# Nanobody design against a Sphingomonadales carrier domain-containing protein

Target, a carrier domain-containing protein from Sphingomonadales: MKNDVIIADIAVMLRNIKRDDNLEIGPNTQISMLGIDSLDFVDLMFMIEERYDILVEFNANTDGTFPFDTVGCAADAVRLLIEQKHQTA

Starting nanobody (VHH), numbered sequentially along the chain: QVQLVESGGGLVQPGGSLRLSCVDSRSTSSILLMNWYRQAPGKERELVAALAFGVFTEYADSVKGRFTISRDNAKNTVYLQMRDLKPEDTAVYYCNLLLPRSREFTPWGQGTQVTVSS

All structures and effects on binding described here come from computation, and none has been measured experimentally.

## 1. L33I

With L33I in CDR1, the nanobody is predicted to bind far worse than the starting design, which remains the incumbent. The binder's L33 rests against target V42, whereas the isoleucine variant cannot be placed reliably on the target. The two side chains are equally large and similarly hydrophobic, so shape probably matters: isoleucine branches closer to the backbone.

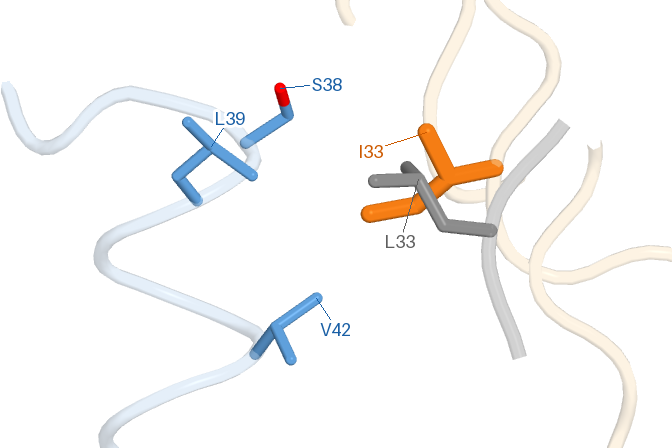
L33I near target S38, L39 and V42, with the old side chain in gray, the new one in orange and target residues in blue. These views use one predicted model apiece and draw its polar contacts as dashes; the text counts only contacts that most of the models share.

## 2. A52M

A52M, in CDR2, makes predicted affinity much lower. The incumbent's alanine only grazes target S38, F41 and V42, and with methionine the model finds no dependable binding mode. Those light contacts may mark a tight space that a long side chain would overfill.

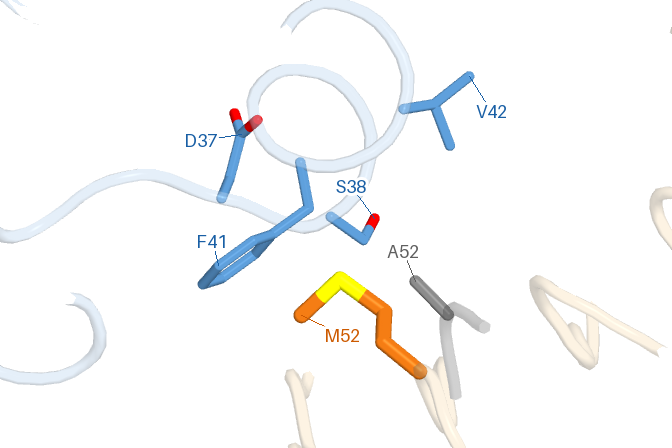
A52M beside target D37, S38, F41 and V42.

## 3. F53L + F56Y + R103K

The modelled interface deteriorates with F53L + F56Y + R103K. In the incumbent's CDR2, F53 lies against target F41, V42, M45 and V56, while F56 covers target I36, D37, S38 and F41. R103, in CDR3, contacts target F46 and forms a salt bridge with E49.

Each edit looks conservative, but together they remove a ring, add a hydroxyl and trade a flat guanidinium for an amine. The variant's placement is uncertain, and the loss cannot be assigned to any one edit.

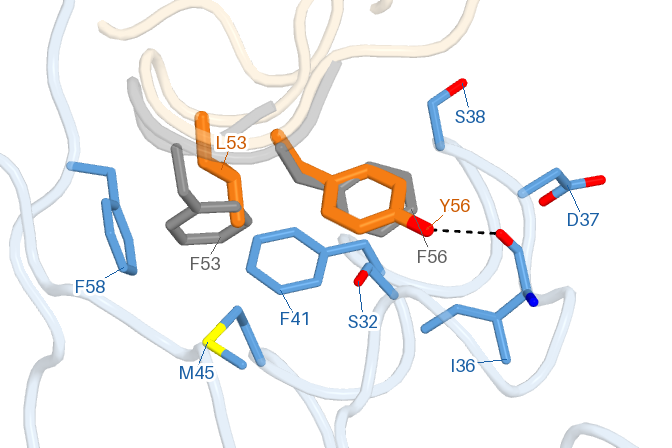
F53L and F56Y with nearby target residues, including I36, D37, S38, F41 and M45.

## 4. F56L

By the model, F56L alone leaves the nanobody much less likely to bind. The binder's phenylalanine spans target I36, D37, S38 and F41, and no convincing complex emerges with leucine. Hydrophobicity alone seems insufficient here, perhaps because this surface needs the breadth of a flat ring.

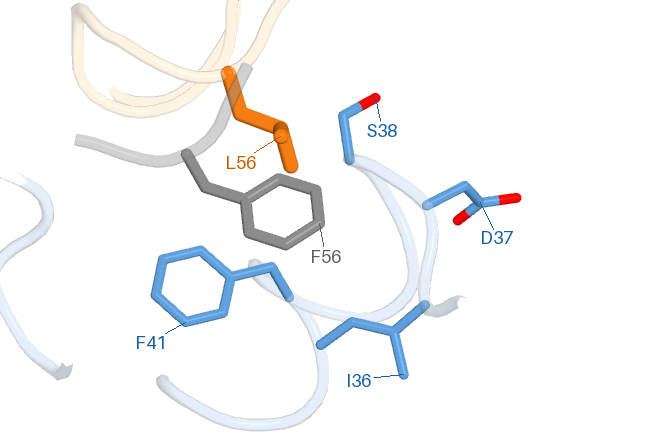
F56L next to target I36, D37, S38 and F41.

## 5. S30D + F53Y + F56D

Predicted affinity is far lower for S30D + F53Y + F56D. The incumbent's S30, in CDR1, touches target F58 and hydrogen-bonds to its backbone, while its F53 and F56 flank target F41. The variant has no well-defined position on the target.

All these edits add polarity, and an aspartate at binder position 56 would replace a ring with a negative charge near target D37. That is a plausible liability, although this variant does not isolate it.

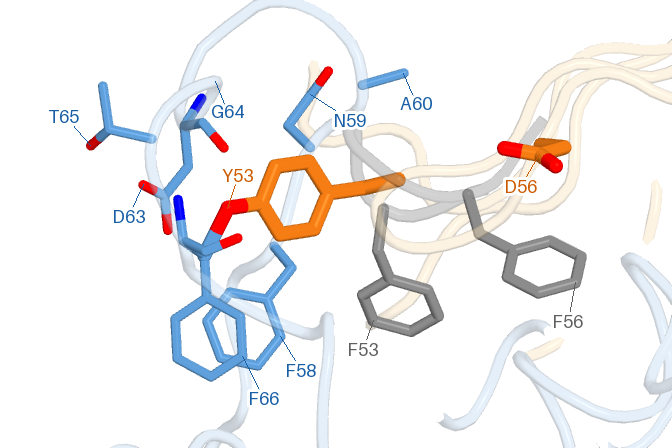
F53Y and F56D with target F58, N59, A60 and the stretch from D63 to F66.

## 6. L98Y

The CDR3 variant L98Y is predicted to bind much worse. The binder's L98 makes a hydrophobic contact with target V42, and the model cannot settle on a complex once tyrosine replaces it. A longer, rigid side chain with a polar tip may not fit against this part of the target helix.

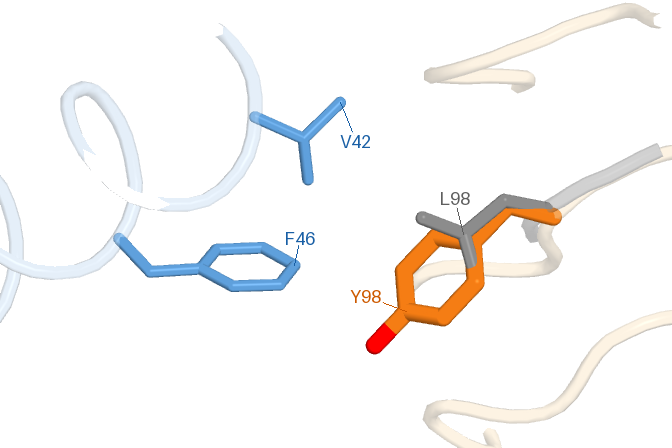
L98Y, overlaid on the incumbent's pose, near target V42 and F46.

## 7. R103N

R103N causes the modelled interface to deteriorate sharply. The binder's arginine lies along target F46 and pairs with the acidic E49, while the asparagine variant docks in no reliable way. Being short and neutral, asparagine probably supplies neither the contact with the ring nor the attraction to this acidic part of the helix.

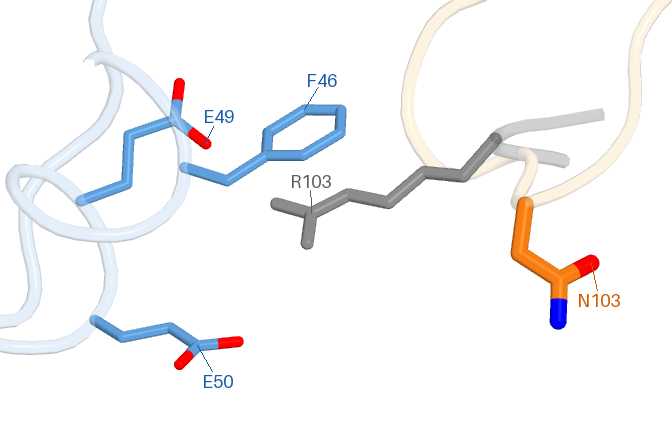
R103N, superimposed on the incumbent's pose, with target F46, E49 and E50.

## 8. P100L

With P100L in CDR3, predicted affinity is lower. The binder's proline has no persistent contact with the target, and the leucine variant's binding mode is unresolved, so the contacts do not explain the loss. One possibility is that leucine gives up proline's backbone restraint without offering anything useful near target E49.

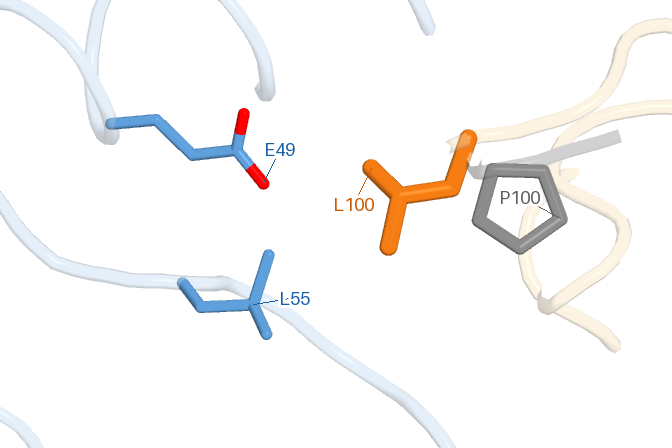
P100L in the vicinity of target E49 and L55.

## 9. N35I

N35I, at the end of CDR1, leaves predicted affinity essentially unchanged, and the starting design stays the incumbent. The binder's asparagine brushes target S38, while isoleucine makes no lasting contact. That marginal interaction appears to contribute little.

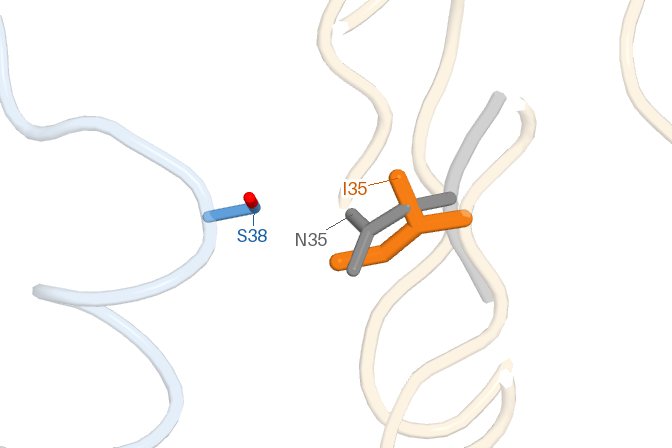
N35I close to target S38.

## 10. F56M

The F56M variant is less likely to bind, by the model. The binder again gives up the ring that covers target I36, D37, S38 and F41, and its placement becomes uncertain. The penalty is smaller than with leucine, possibly because methionine is longer and more adaptable, but it still falls short of phenylalanine.

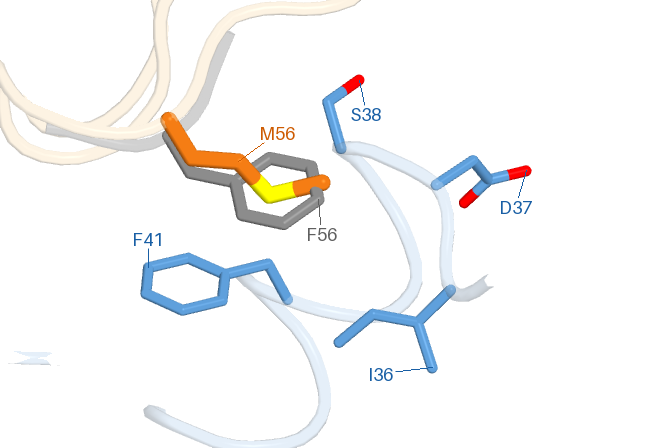
F56M alongside target I36, D37, S38 and F41.

## 11. E58P

Predicted affinity is much lower with E58P in CDR2. The binder's E58 sits against target D37 and S38 and hydrogen-bonds to both the side chain and the backbone of S38. With proline, no trustworthy complex is found. Proline removes the repulsion between like charges at target D37, but its side chain cannot make these hydrogen bonds and may also distort the binder's backbone.

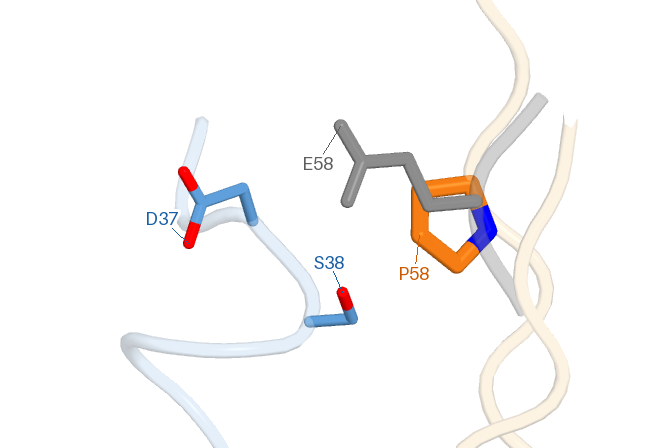
E58P facing target D37 and S38.

## 12. E58S

E58S is also predicted to bind far worse. Serine is polar and lacks proline's backbone constraints, yet the model again cannot position the binder with confidence. Together, these variants suggest that glutamate's reach and hydrogen bonds to target S38 outweigh its closeness to target D37. An apparent charge clash can be part of a favorable arrangement.

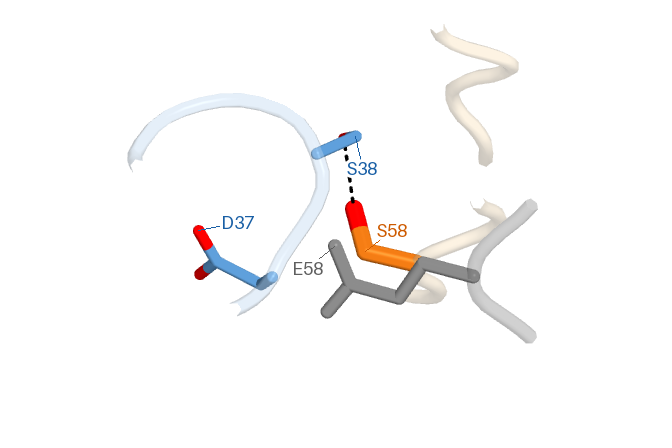
E58S opposite target D37 and S38.

## 13. S30I + L33S + A50P

The modelled interface deteriorates severely with S30I + L33S + A50P, and no clear binding mode remains. At binder position 30, isoleucine removes the hydroxyl from a residue that hydrogen-bonds to the backbone of target F58. At position 33, serine replaces the leucine that meets target V42. A50P puts a proline into CDR2 where alanine lightly touches target S38. Any of these could be costly, and their effects cannot be separated.

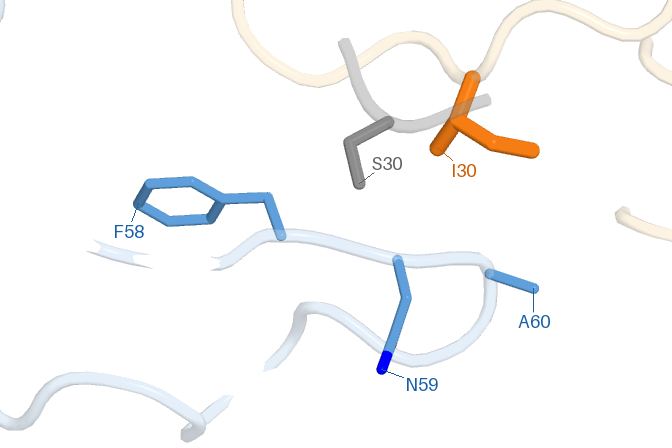
S30I, laid onto the incumbent's pose, near target F58, N59 and A60.

## 14. L32P

With L32P in CDR1, the nanobody is predicted to bind better, and this variant becomes the incumbent. Proline keeps the contact that leucine makes with target F46. Elsewhere in the binder, L98 now also reaches target F46, while R103 loses its salt bridge to target E49.

A compact proline may steady CDR1 and leave room for CDR3 to close around the target's ring. The gain also suggests that this particular salt bridge is dispensable.

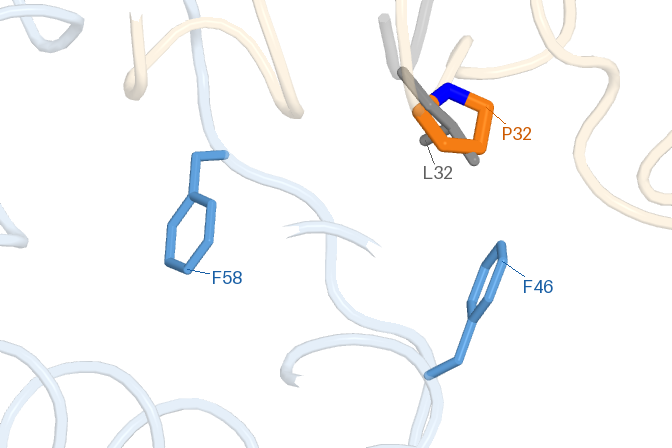
L32P with target F46 and F58.

## 15. V55I

Adding V55I in CDR2 makes predicted affinity higher, and the edit is carried forward with L32P. In the incumbent, valine contacts target F41, F58 and P67. Isoleucine keeps these and extends to target F66 and F68. Its extra carbon probably fills this aromatic cluster more completely while preserving valine's branching near the backbone.

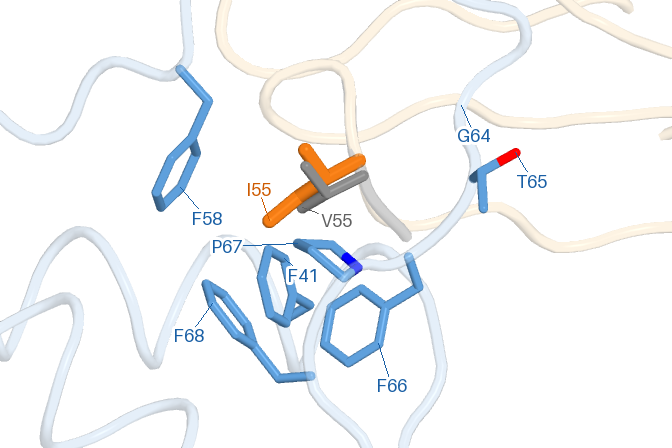
V55I among target residues including F41, F58, F66, P67 and F68.

## 16. P32V

P32V makes the nanobody less likely to bind, by the model, so proline stays. Valine touches target V42 as well as F46, but the binder's L98 loses its contact with target F46. Since that contact is absent with both leucine and valine at position 32, proline's advantage may lie in how it arranges the neighboring loops. An extra contact at the edited residue does not ensure a better design.

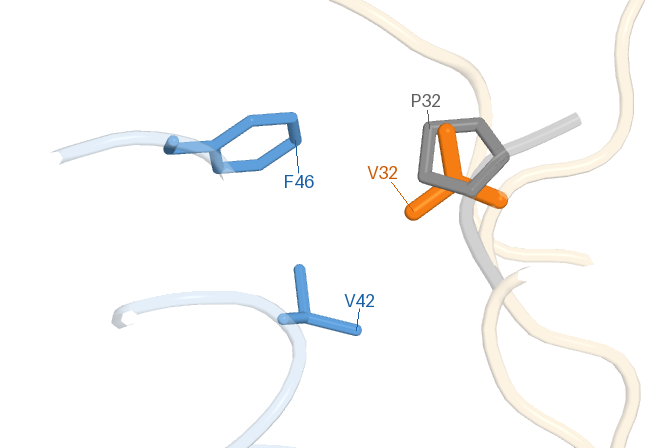
P32V against target V42 and F46.

## 17. M34E + G54N + P100R

The modelled interface improves with M34E + G54N + P100R, and all three edits enter the incumbent. In CDR2, G54 only skims target T62 and G64, whereas N54 hydrogen-bonds to the backbone of target F58 and rests against A60. In CDR3, R100 forms a salt bridge with target E49 and a hydrogen bond to the backbone of target V56, where proline has no regular partner. Binder position 34, in CDR1, makes no sustained contact with either side chain.

Elsewhere, the binder's S30 gains a hydrogen bond to target E57, and its F53 loses contact with target F41 and F58. The new polar interactions plausibly outweigh those losses, and arginine suits an acidic neighborhood in a way that the leucine of variant 8 does not. Still, none of the edits is tested alone, so none can take the credit.

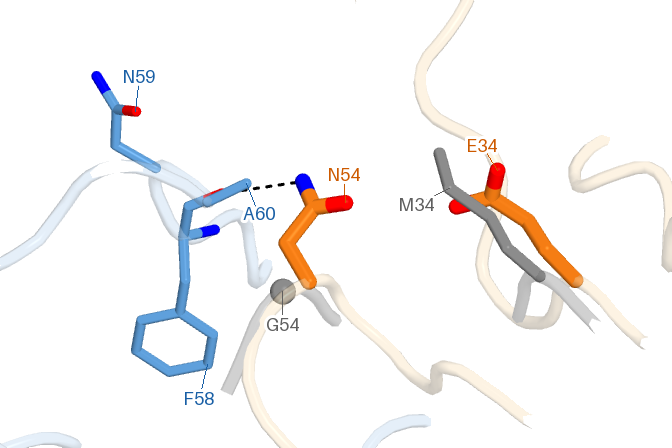
G54N and M34E, shown with target F58, N59 and A60.

## 18. F56I

The F56I variant is predicted to bind much worse, and the incumbent is kept. The binder's phenylalanine contacts target I36, D37, S38, F41 and F66, of which isoleucine retains only F41 and F66.

The changes spread through the binder. L33 loses target L39, I55 loses target F68, and N54 loses its hydrogen bond to the backbone of target F58. New contacts from A52 to target S38, and from F53 to target F41 and F58, apparently do not compensate. As with leucine and methionine, an aliphatic side chain seems unable to cover the surface that the ring does.

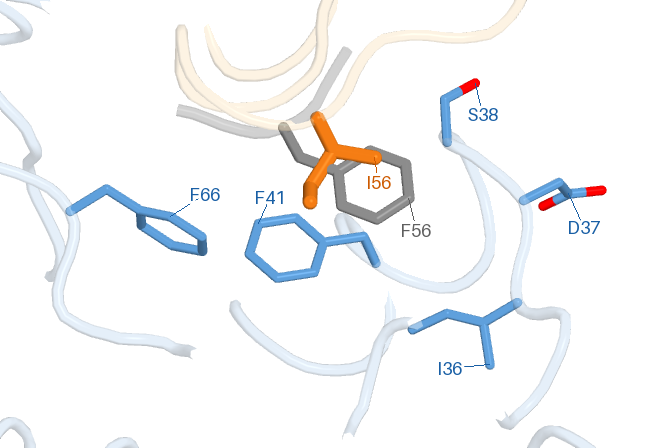
F56I amid target I36, D37, S38, F41 and F66.

## Final design

The best design is variant 17, which carries L32P + M34E + G54N + V55I + P100R. Its predicted affinity is far higher than that of the starting nanobody, and its interface is modelled with confidence.

Final sequence: QVQLVESGGGLVQPGGSLRLSCVDSRSTSSIPLENWYRQAPGKERELVAALAFNIFTEYADSVKGRFTISRDNAKNTVYLQMRDLKPEDTAVYYCNLLLRRSREFTPWGQGTQVTVSS

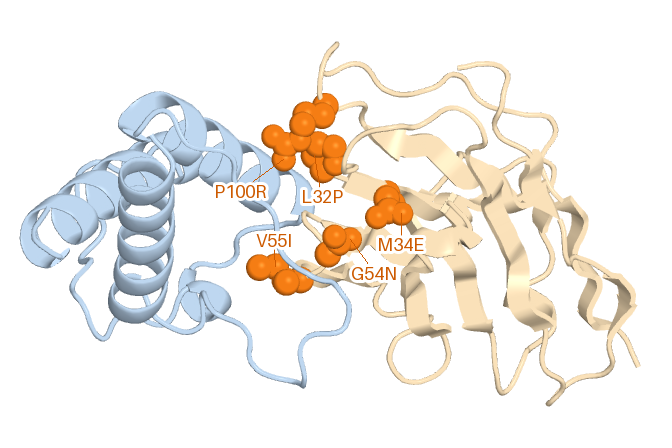
The final complex, with the target in pale blue, the binder in pale orange and side chains that differ from the start as orange spheres.

## What the target wants from a binder

The predictions favor closely fitted hydrophobic side chains over the target's L39 to F46 surface and the neighboring aromatic residues. Binder position 56 does best with phenylalanine, which spans target I36 to S38, F41 and F66. Isoleucine at binder position 55 fits among target F41, F58, F66, P67 and F68. Proline at binder position 32 meets target F46, and leucine at position 33 meets target L39 and V42. The binder's F53 covers target V42, M45, F46 and V56, although it is never edited alone.

Around this core, the model favors polar side chains with enough reach. The binder's E58 hydrogen-bonds to target S38 despite the nearby D37. Its R103 lies on target F46 and, in the final design, pairs with target E50. Binder R100 engages target E49 and the V56 backbone, N54 the F58 backbone, and S30 the neighboring E57, though support for these three comes only from combined edits.

The predictions argue against aliphatic replacements for the binder's F56, added bulk at A52 or L98, isoleucine at position 33, valine at 32, leucine at 100, and short side chains in place of E58 or R103.